The target is a nuclear transport factor 2 family protein from Agromyces.

Target sequence: MSTAAVAERNAAIVERFYESERRRDLETWASLWHPAGRQTFPFSKESEVRGINDLRRVTARKFEVRPPYEIHTRVEAFADPHRVLARLRLVMTVPAGAEVNIWCVFHFDDDGRVLEVEEMLDTASAPPVPQ

Starting minibinder sequence: MEKYPKDADPEEKQDLAQATFLGDEGKLKALMKKLIKKNGGDPDDPEEVDDNYEYYEDFAFELAKEIVKKWAEAEQ

Here is the predicted structure of the unmutated complex.
């Protein structure tokens, strides 16, 4: 595949990734990952969720605890076609209208499976915990 | 079965709940390791981390459910 075709495929996979989250479709969400894929947190030293079993477990809990929310995505390319930036704005229904900003860098293998997602959460934008 | 105290201080509980609610698994793991160390454990020992992680995940999950309930009540 050409560099441009690889970039287009990978960007489309990122859109499917967040569409599966919007639908809370754990099976589709999980199917996009390489089985040894990992979610990493660059602002948290040595923190990660590694492997499809752990990724499924933690994501199922997220789907269970969160009330409905909107995900607004902006997907942007890198010069390296195996990397994609997703800039997210989540809009919560509880608390109503609260927003969370997240930037994610996706890393893909040659077959278009997700090898890594670096998640950079803006905790300053997160709603305060009630007292 | 209780490997470390449930009684994280109130700020630590809020951080655990928020991390779980936001899906900030990196922060959740970092907080768990900090609590292991605070209580005299070795946060770099994979066995101690594995033994305690499920407990703290369950604890944080219940706190996150409490947060959602409190937010919903405040809007009534």

Every structure and outcome here comes from computer prediction, and none has been measured in an assay.

Round 1 puts glutamate in place of the binder's Phe21 and valine in place of Lys29. The variant's predicted affinity sinks below that of the parent sequence, which is kept. Phe21 rests against the target's Pro67 and Met92, with a backbone hydrogen bond to Arg66, while Lys29 only grazes the target. The variant cannot be placed reliably, but trading a ring for a charge beside nonpolar residues is the likelier cost.

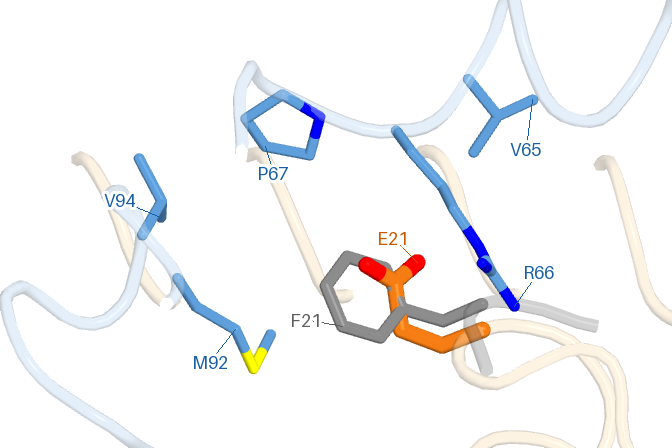
Glutamate in place of Phe21 near the target's Arg66, Pro67 and Met92, with the old side chain gray, the new one orange and target residues blue. Here and below, any dashes link polar atoms that lie close in one sampled model; some don't hold up in repeat predictions, and the text doesn't count them.

Round 2 puts lysine in place of Gln14, phenylalanine in place of Lys29 and isoleucine in place of Tyr53. The computed verdict is beneficial, and this becomes the parent sequence. Lys14 still meets the target's Val129 but lacks glutamine's hydrogen bond to Gln131. Positions 29 and 53, previously marginal, now lie against the target's Asp54 and Arg57 respectively. Closer packing may explain the gain, though no single change can be credited.

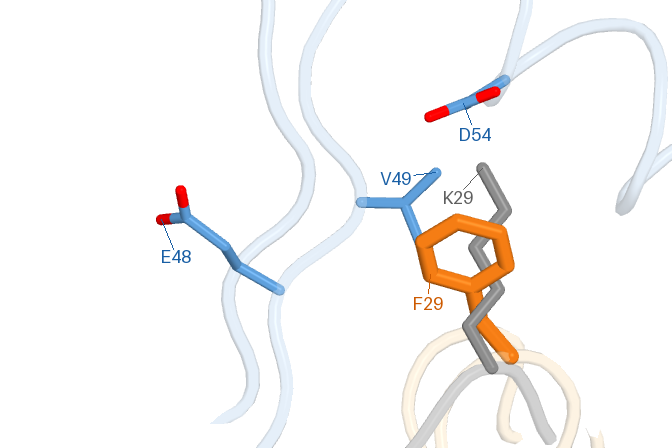
Phenylalanine in place of Lys29 near the target's Glu48, Val49 and Asp54, with the old binder laid onto the new pose.

Round 3 puts alanine in place of Lys13 and valine in place of Ile53. The modelled complex shows severely impaired binding, so both are dropped. Lys13 hardly reaches the target's Val129, and Ile53 leans on its Arg57. Valine's shorter reach could weaken that contact, but no trustworthy pose emerges, and these modest contacts do not explain so large a loss.

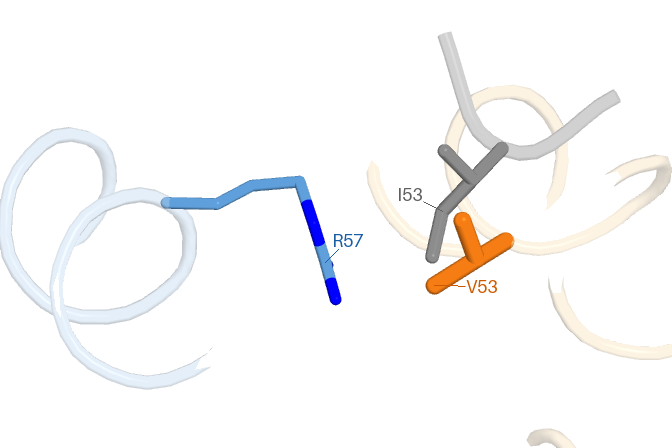
Valine in place of Ile53 beside the target's Arg57.

Round 4 puts leucine in place of Gln18 and glutamate in place of Ala74. The predicted result is an improvement in binding, and both are carried forward. Gln18 touches the target's Thr123 and Ala126, whereas leucine touches Ala126 and Val129, a nonpolar pair that plausibly suits it better than an amide. Glu74 brushes the target's Pro130, where alanine had no lasting contact.

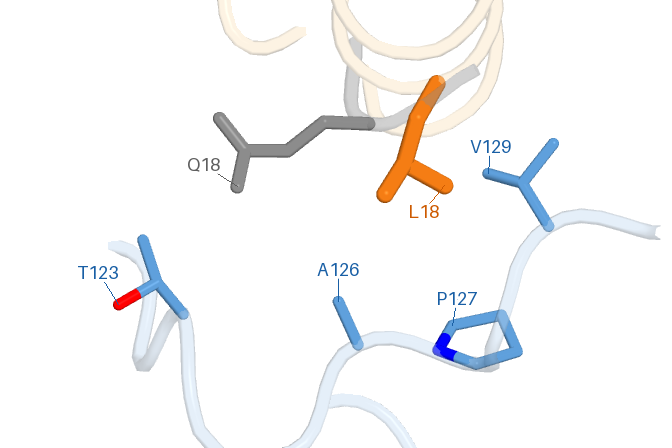
Leucine in place of Gln18 near the target's Thr123, Ala126, Pro127 and Val129.

Round 5 puts isoleucine in place of Lys27 and aspartate in place of Glu75. This binder is expected to bind less strongly, and the parent sequence stands. Position 27 remains at the fringe of the target's Ser44. Asp75 preserves glutamate's contacts with the target's Pro95 and Ala96, including the hydrogen bond to the Ala96 backbone. The explanation may lie elsewhere: amid other shifts, the binder's Leu22 and Glu57 lose backbone hydrogen bonds to the target's Arg66 and Arg61.

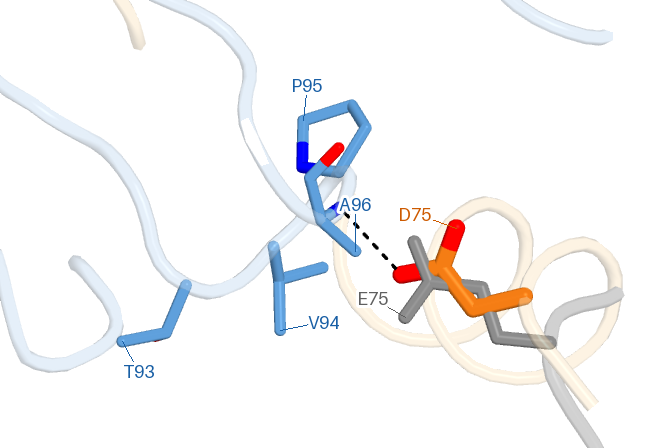
Aspartate in place of Glu75 beside the target's Pro95 and Ala96.

Round 6 puts alanine in place of both Gly26 and Phe61. The modelled interface is plausibly more stable, and both changes are kept. Ala26 settles against the target's Phe41, which glycine only skims, and alanine generally favors a helix as well. Ala61 retains contact with the target's Arg61 but gives up the ring's contacts with Glu64 and Val65, while the binder's Thr20 now meets Val65. The large ring is apparently dispensable in this combination.

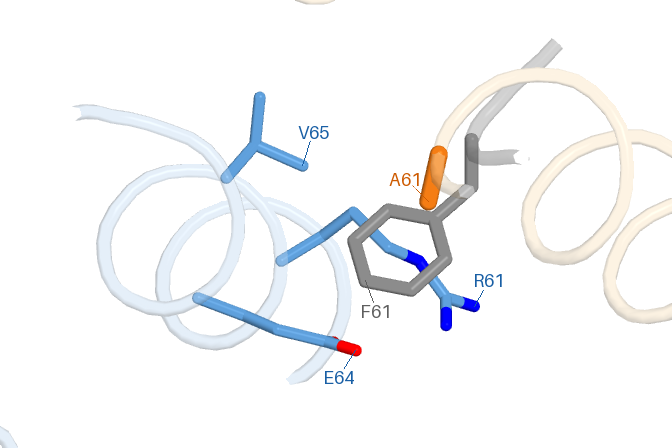
Alanine in place of Phe61 near the target's Arg61, Glu64 and Val65.

Round 7 puts leucine in place of Phe21 and glutamate in place of Gly23. Predicted affinity falls far below that of the parent sequence, and neither is retained. No dependable pose is found. Leucine may fit the target's Met92 less well than a flat ring does. Gly23 sits in a binder loop just within reach of the target's Arg66 and Glu119, where glutamate could strain the backbone or be repelled by Glu119.

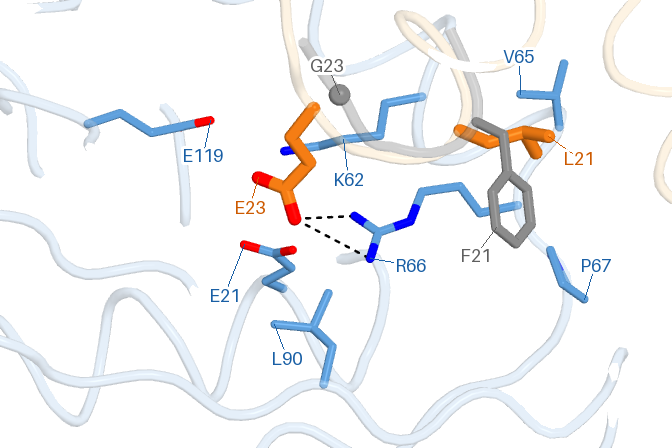
Leucine in place of Phe21 and glutamate in place of Gly23, near the target's Val65, Arg66, Pro67 and Glu119.

Round 8 puts valine in place of Ala26 and asparagine in place of Asp58. The computed verdict is strongly detrimental, so the parent sequence stays. The binder adopts a different pose, with Val26 leaving the target's Phe41 for Gln39, Val49, Val58 and Thr59. Neutral Asn58 loses aspartate's salt bridge to the target's Arg61 and finds no stable partner. Crowding at position 26, the missing charge, or both could be responsible.

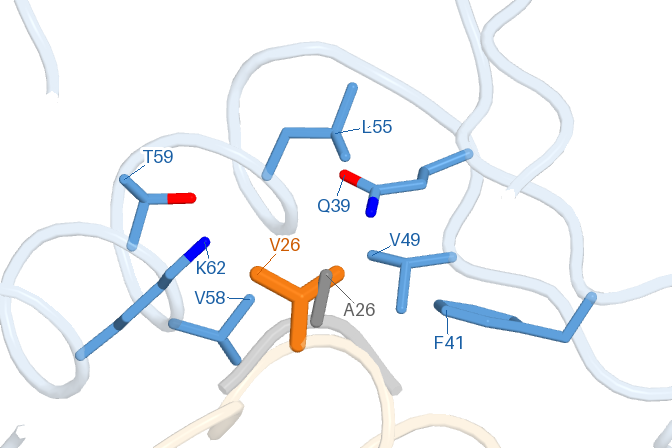
Valine in place of Ala26 among the target's Gln39, Phe41, Val49, Val58 and Thr59, with the old binder laid onto the new pose.

Round 9 puts tryptophan in place of Phe21, serine in place of Asp24 and aspartate in place of Glu57. The complex shows greatly impaired binding in the prediction, and all are discarded. With no reliable pose, only the old contacts offer clues. Tryptophan may be too bulky beside the target's Met92, serine may lose Asp24's contact with its Leu121, and aspartate may be too short for Glu57's salt bridges to its Arg57 and Arg61.

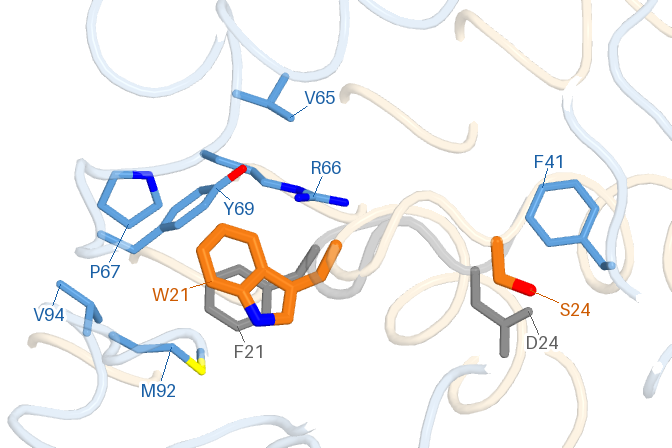
Tryptophan in place of Phe21 and serine in place of Asp24, with the target's Phe41, Arg66, Pro67 and Met92.

Round 10 puts lysine in place of Ile53 and leucine in place of Ile67. The expected result is better binding, and this becomes the parent sequence. Ile53 by now scarcely meets the target's Arg57, whereas lysine forms a salt bridge to its Asp54, although Arg57's like charge is close. Leu67 reaches the target's Val129 as well as Pro130, and the binder's Glu54 gains a salt bridge to Arg57. Charge pairing and nonpolar packing may both contribute.

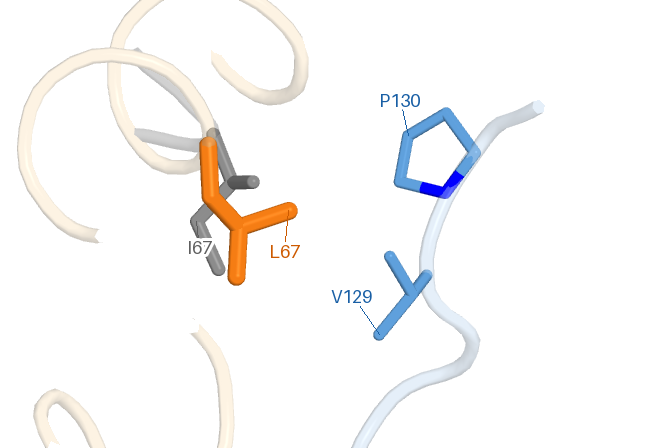
Leucine in place of Ile67 beside the target's Val129 and Pro130.

Round 11 puts glutamate in place of Lys14 and arginine in place of Lys53. This binder is predicted to bind far less strongly and is set aside, with no credible pose. Lys14 lies along the target's Val129, near the chain's end, where a negative charge may be unwelcome. Arginine preserves the charge that pairs with the target's Asp54, but its broader tip may fit poorly beside Arg57.

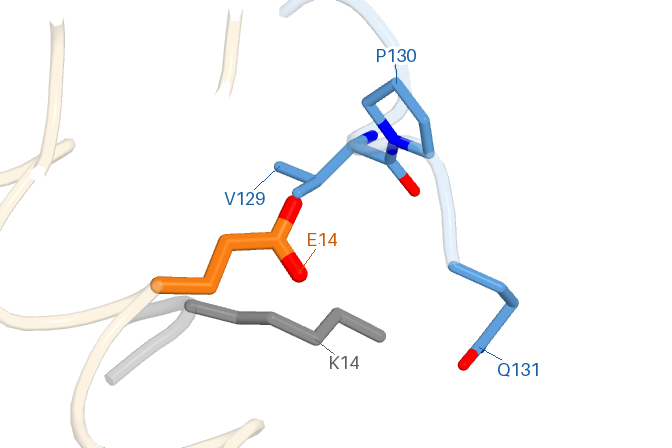
Glutamate in place of Lys14 near the target's Val129, Pro130 and Gln131, with the variant laid onto the earlier design's pose.

Round 12 puts leucine in place of Ala61 and serine in place of Glu74. The modelled interface is plausibly much less stable, so neither is adopted. Ala61 touches the target's Arg61, and Glu74 now rests on its Pro130. The variant's placement is uncertain, and size alone is a poor explanation, since earlier parent sequences accommodate the larger Phe61 and the smaller Ala74.

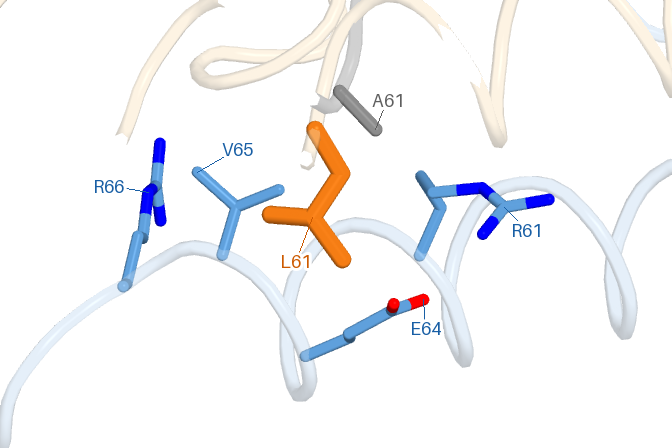
Leucine in place of Ala61 near the target's Arg61, Glu64 and Val65, with the variant laid onto the earlier design's pose.

Round 13 puts leucine in place of Asp24 and valine in place of Trp71. Predicted affinity drops steeply, and the parent sequence is kept. Trp71 nestles among the target's Pro95, Pro127 and Pro130 and hydrogen bonds to the Pro128 backbone. Valine offers neither the broad ring nor its hydrogen bond donor. That is a likely cause, though no convincing pose is found and replacing Asp24, beside the target's Leu121, may also matter.

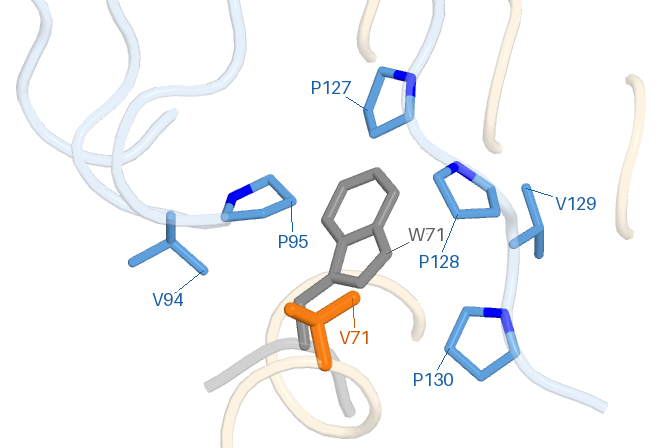
Valine in place of Trp71 among the target's Pro95, Pro127, Pro128 and Pro130, with the variant laid onto the earlier design's pose.

Round 14 puts methionine in place of both Leu18 and Val68. The computed verdict is detrimental, and both are dropped. Met18 keeps the target's Ala126 but loses Val129. Met68 keeps the target's Pro67 but exchanges Val94 for Val65 and Arg66. The branched originals may fill these nonpolar sites better than flexible methionine does.

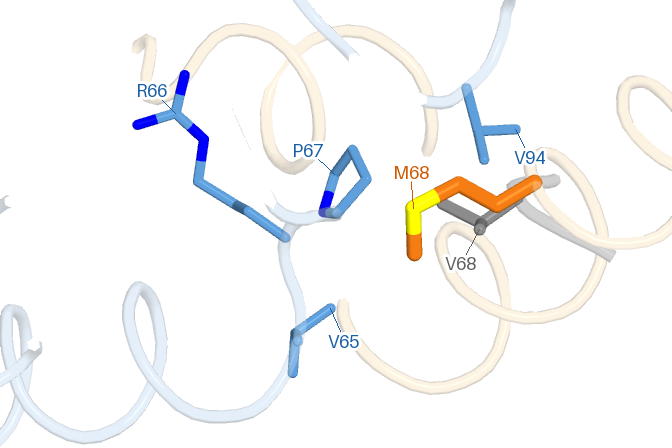
Methionine in place of Val68 near the target's Val65, Arg66, Pro67 and Val94.

Round 15 puts asparagine in place of Glu25 and tyrosine in place of Phe29. The modelled complex shows improved binding, and both are carried forward. Asn25 keeps glutamate's contacts with the target's Phe41, Val49 and Val58 and adds a hydrogen bond to Gln39. A neutral amide is probably easier to bury there than a charge. The ring at position 29 moves from the target's Glu46 and Ser47 onto nonpolar Val49.

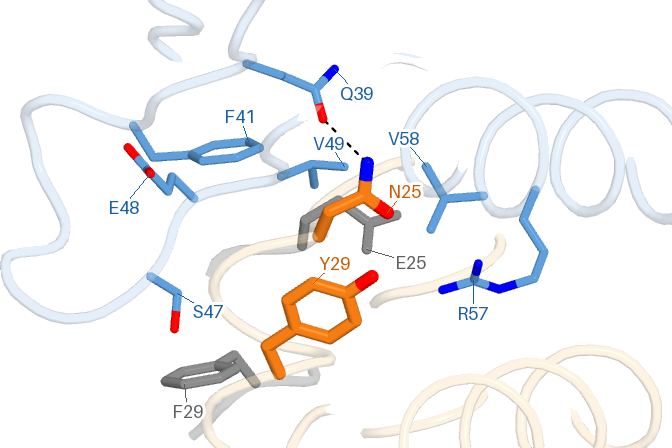
Asparagine in place of Glu25 and tyrosine in place of Phe29, near the target's Gln39, Phe41, Val49 and Val58.

Round 16 puts phenylalanine in place of Tyr29 and glutamine in place of Asp50. The predicted result is a loss of binding, so the parent sequence stands. The ring leaves the target's Val49 for Ser47, while Gln50 hydrogen bonds to the target's Asp54, where aspartate had no steady contact. The new bond may not make up for the lost packing, though the two effects cannot be separated.

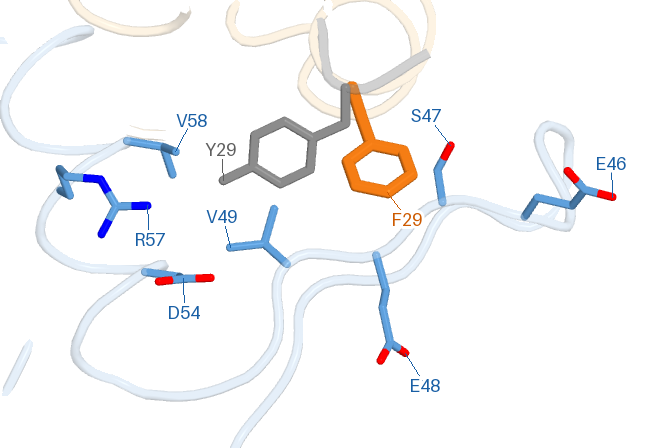
Phenylalanine in place of Tyr29 near the target's Ser47, Glu48 and Val49.

The best design is the one from round 15, predicted to bind far better than the start and with a confidently modelled interface.

Final sequence: MEKYPKDADPEEKKDLALATFLGDNAKLYALMKKLIKKNGGDPDDPEEVDDNKEYYEDFAAELAKELVKKWAEEEQ

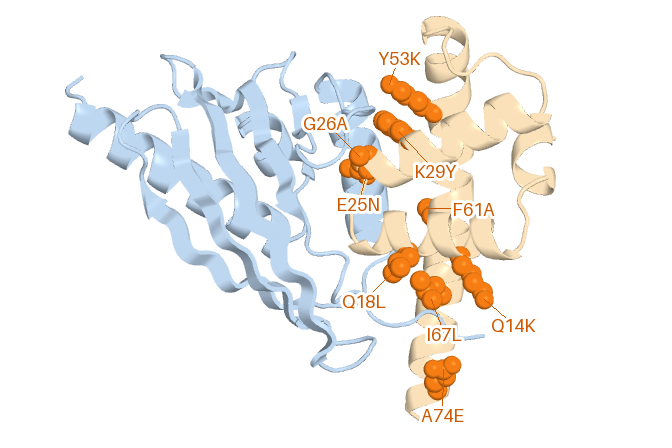
The final complex, with the target pale blue, the binder pale orange and side chains that differ from the start as orange spheres.

The predictions favor nonpolar coverage of the target's proline-rich tail and nearby loops, although each preference is inferred from changes made together. The binder's Trp71 supplies a broad ring and a hydrogen bond, Leu18 and Leu67 cover the target's Val129, and Val68 meets its Pro67 and Val94. Phenylalanine is favored at binder position 21, against the target's Met92, and the backbones of Phe21 and Leu22 hydrogen bond to its Arg66.

Around the target's Gln39, Phe41 and Val49, the predictions favor a neutral amide at binder position 25, a small alanine at 26 and tyrosine at 29. Along the target's charged helix they favor complementary charges, with the binder's Lys53 facing Asp54, Glu57 facing Arg57 and Asp58 facing Arg61.

The predictions argue against replacing Phe21 or Trp71, disturbing the binder's loop at Gly23 and Asp24, enlarging Ala26, or shortening or neutralizing the acids that face the target's arginines. Even conservative swaps call for caution, since variants carrying leucine at 21, arginine at 53 or aspartate at 75 are all predicted to bind less well.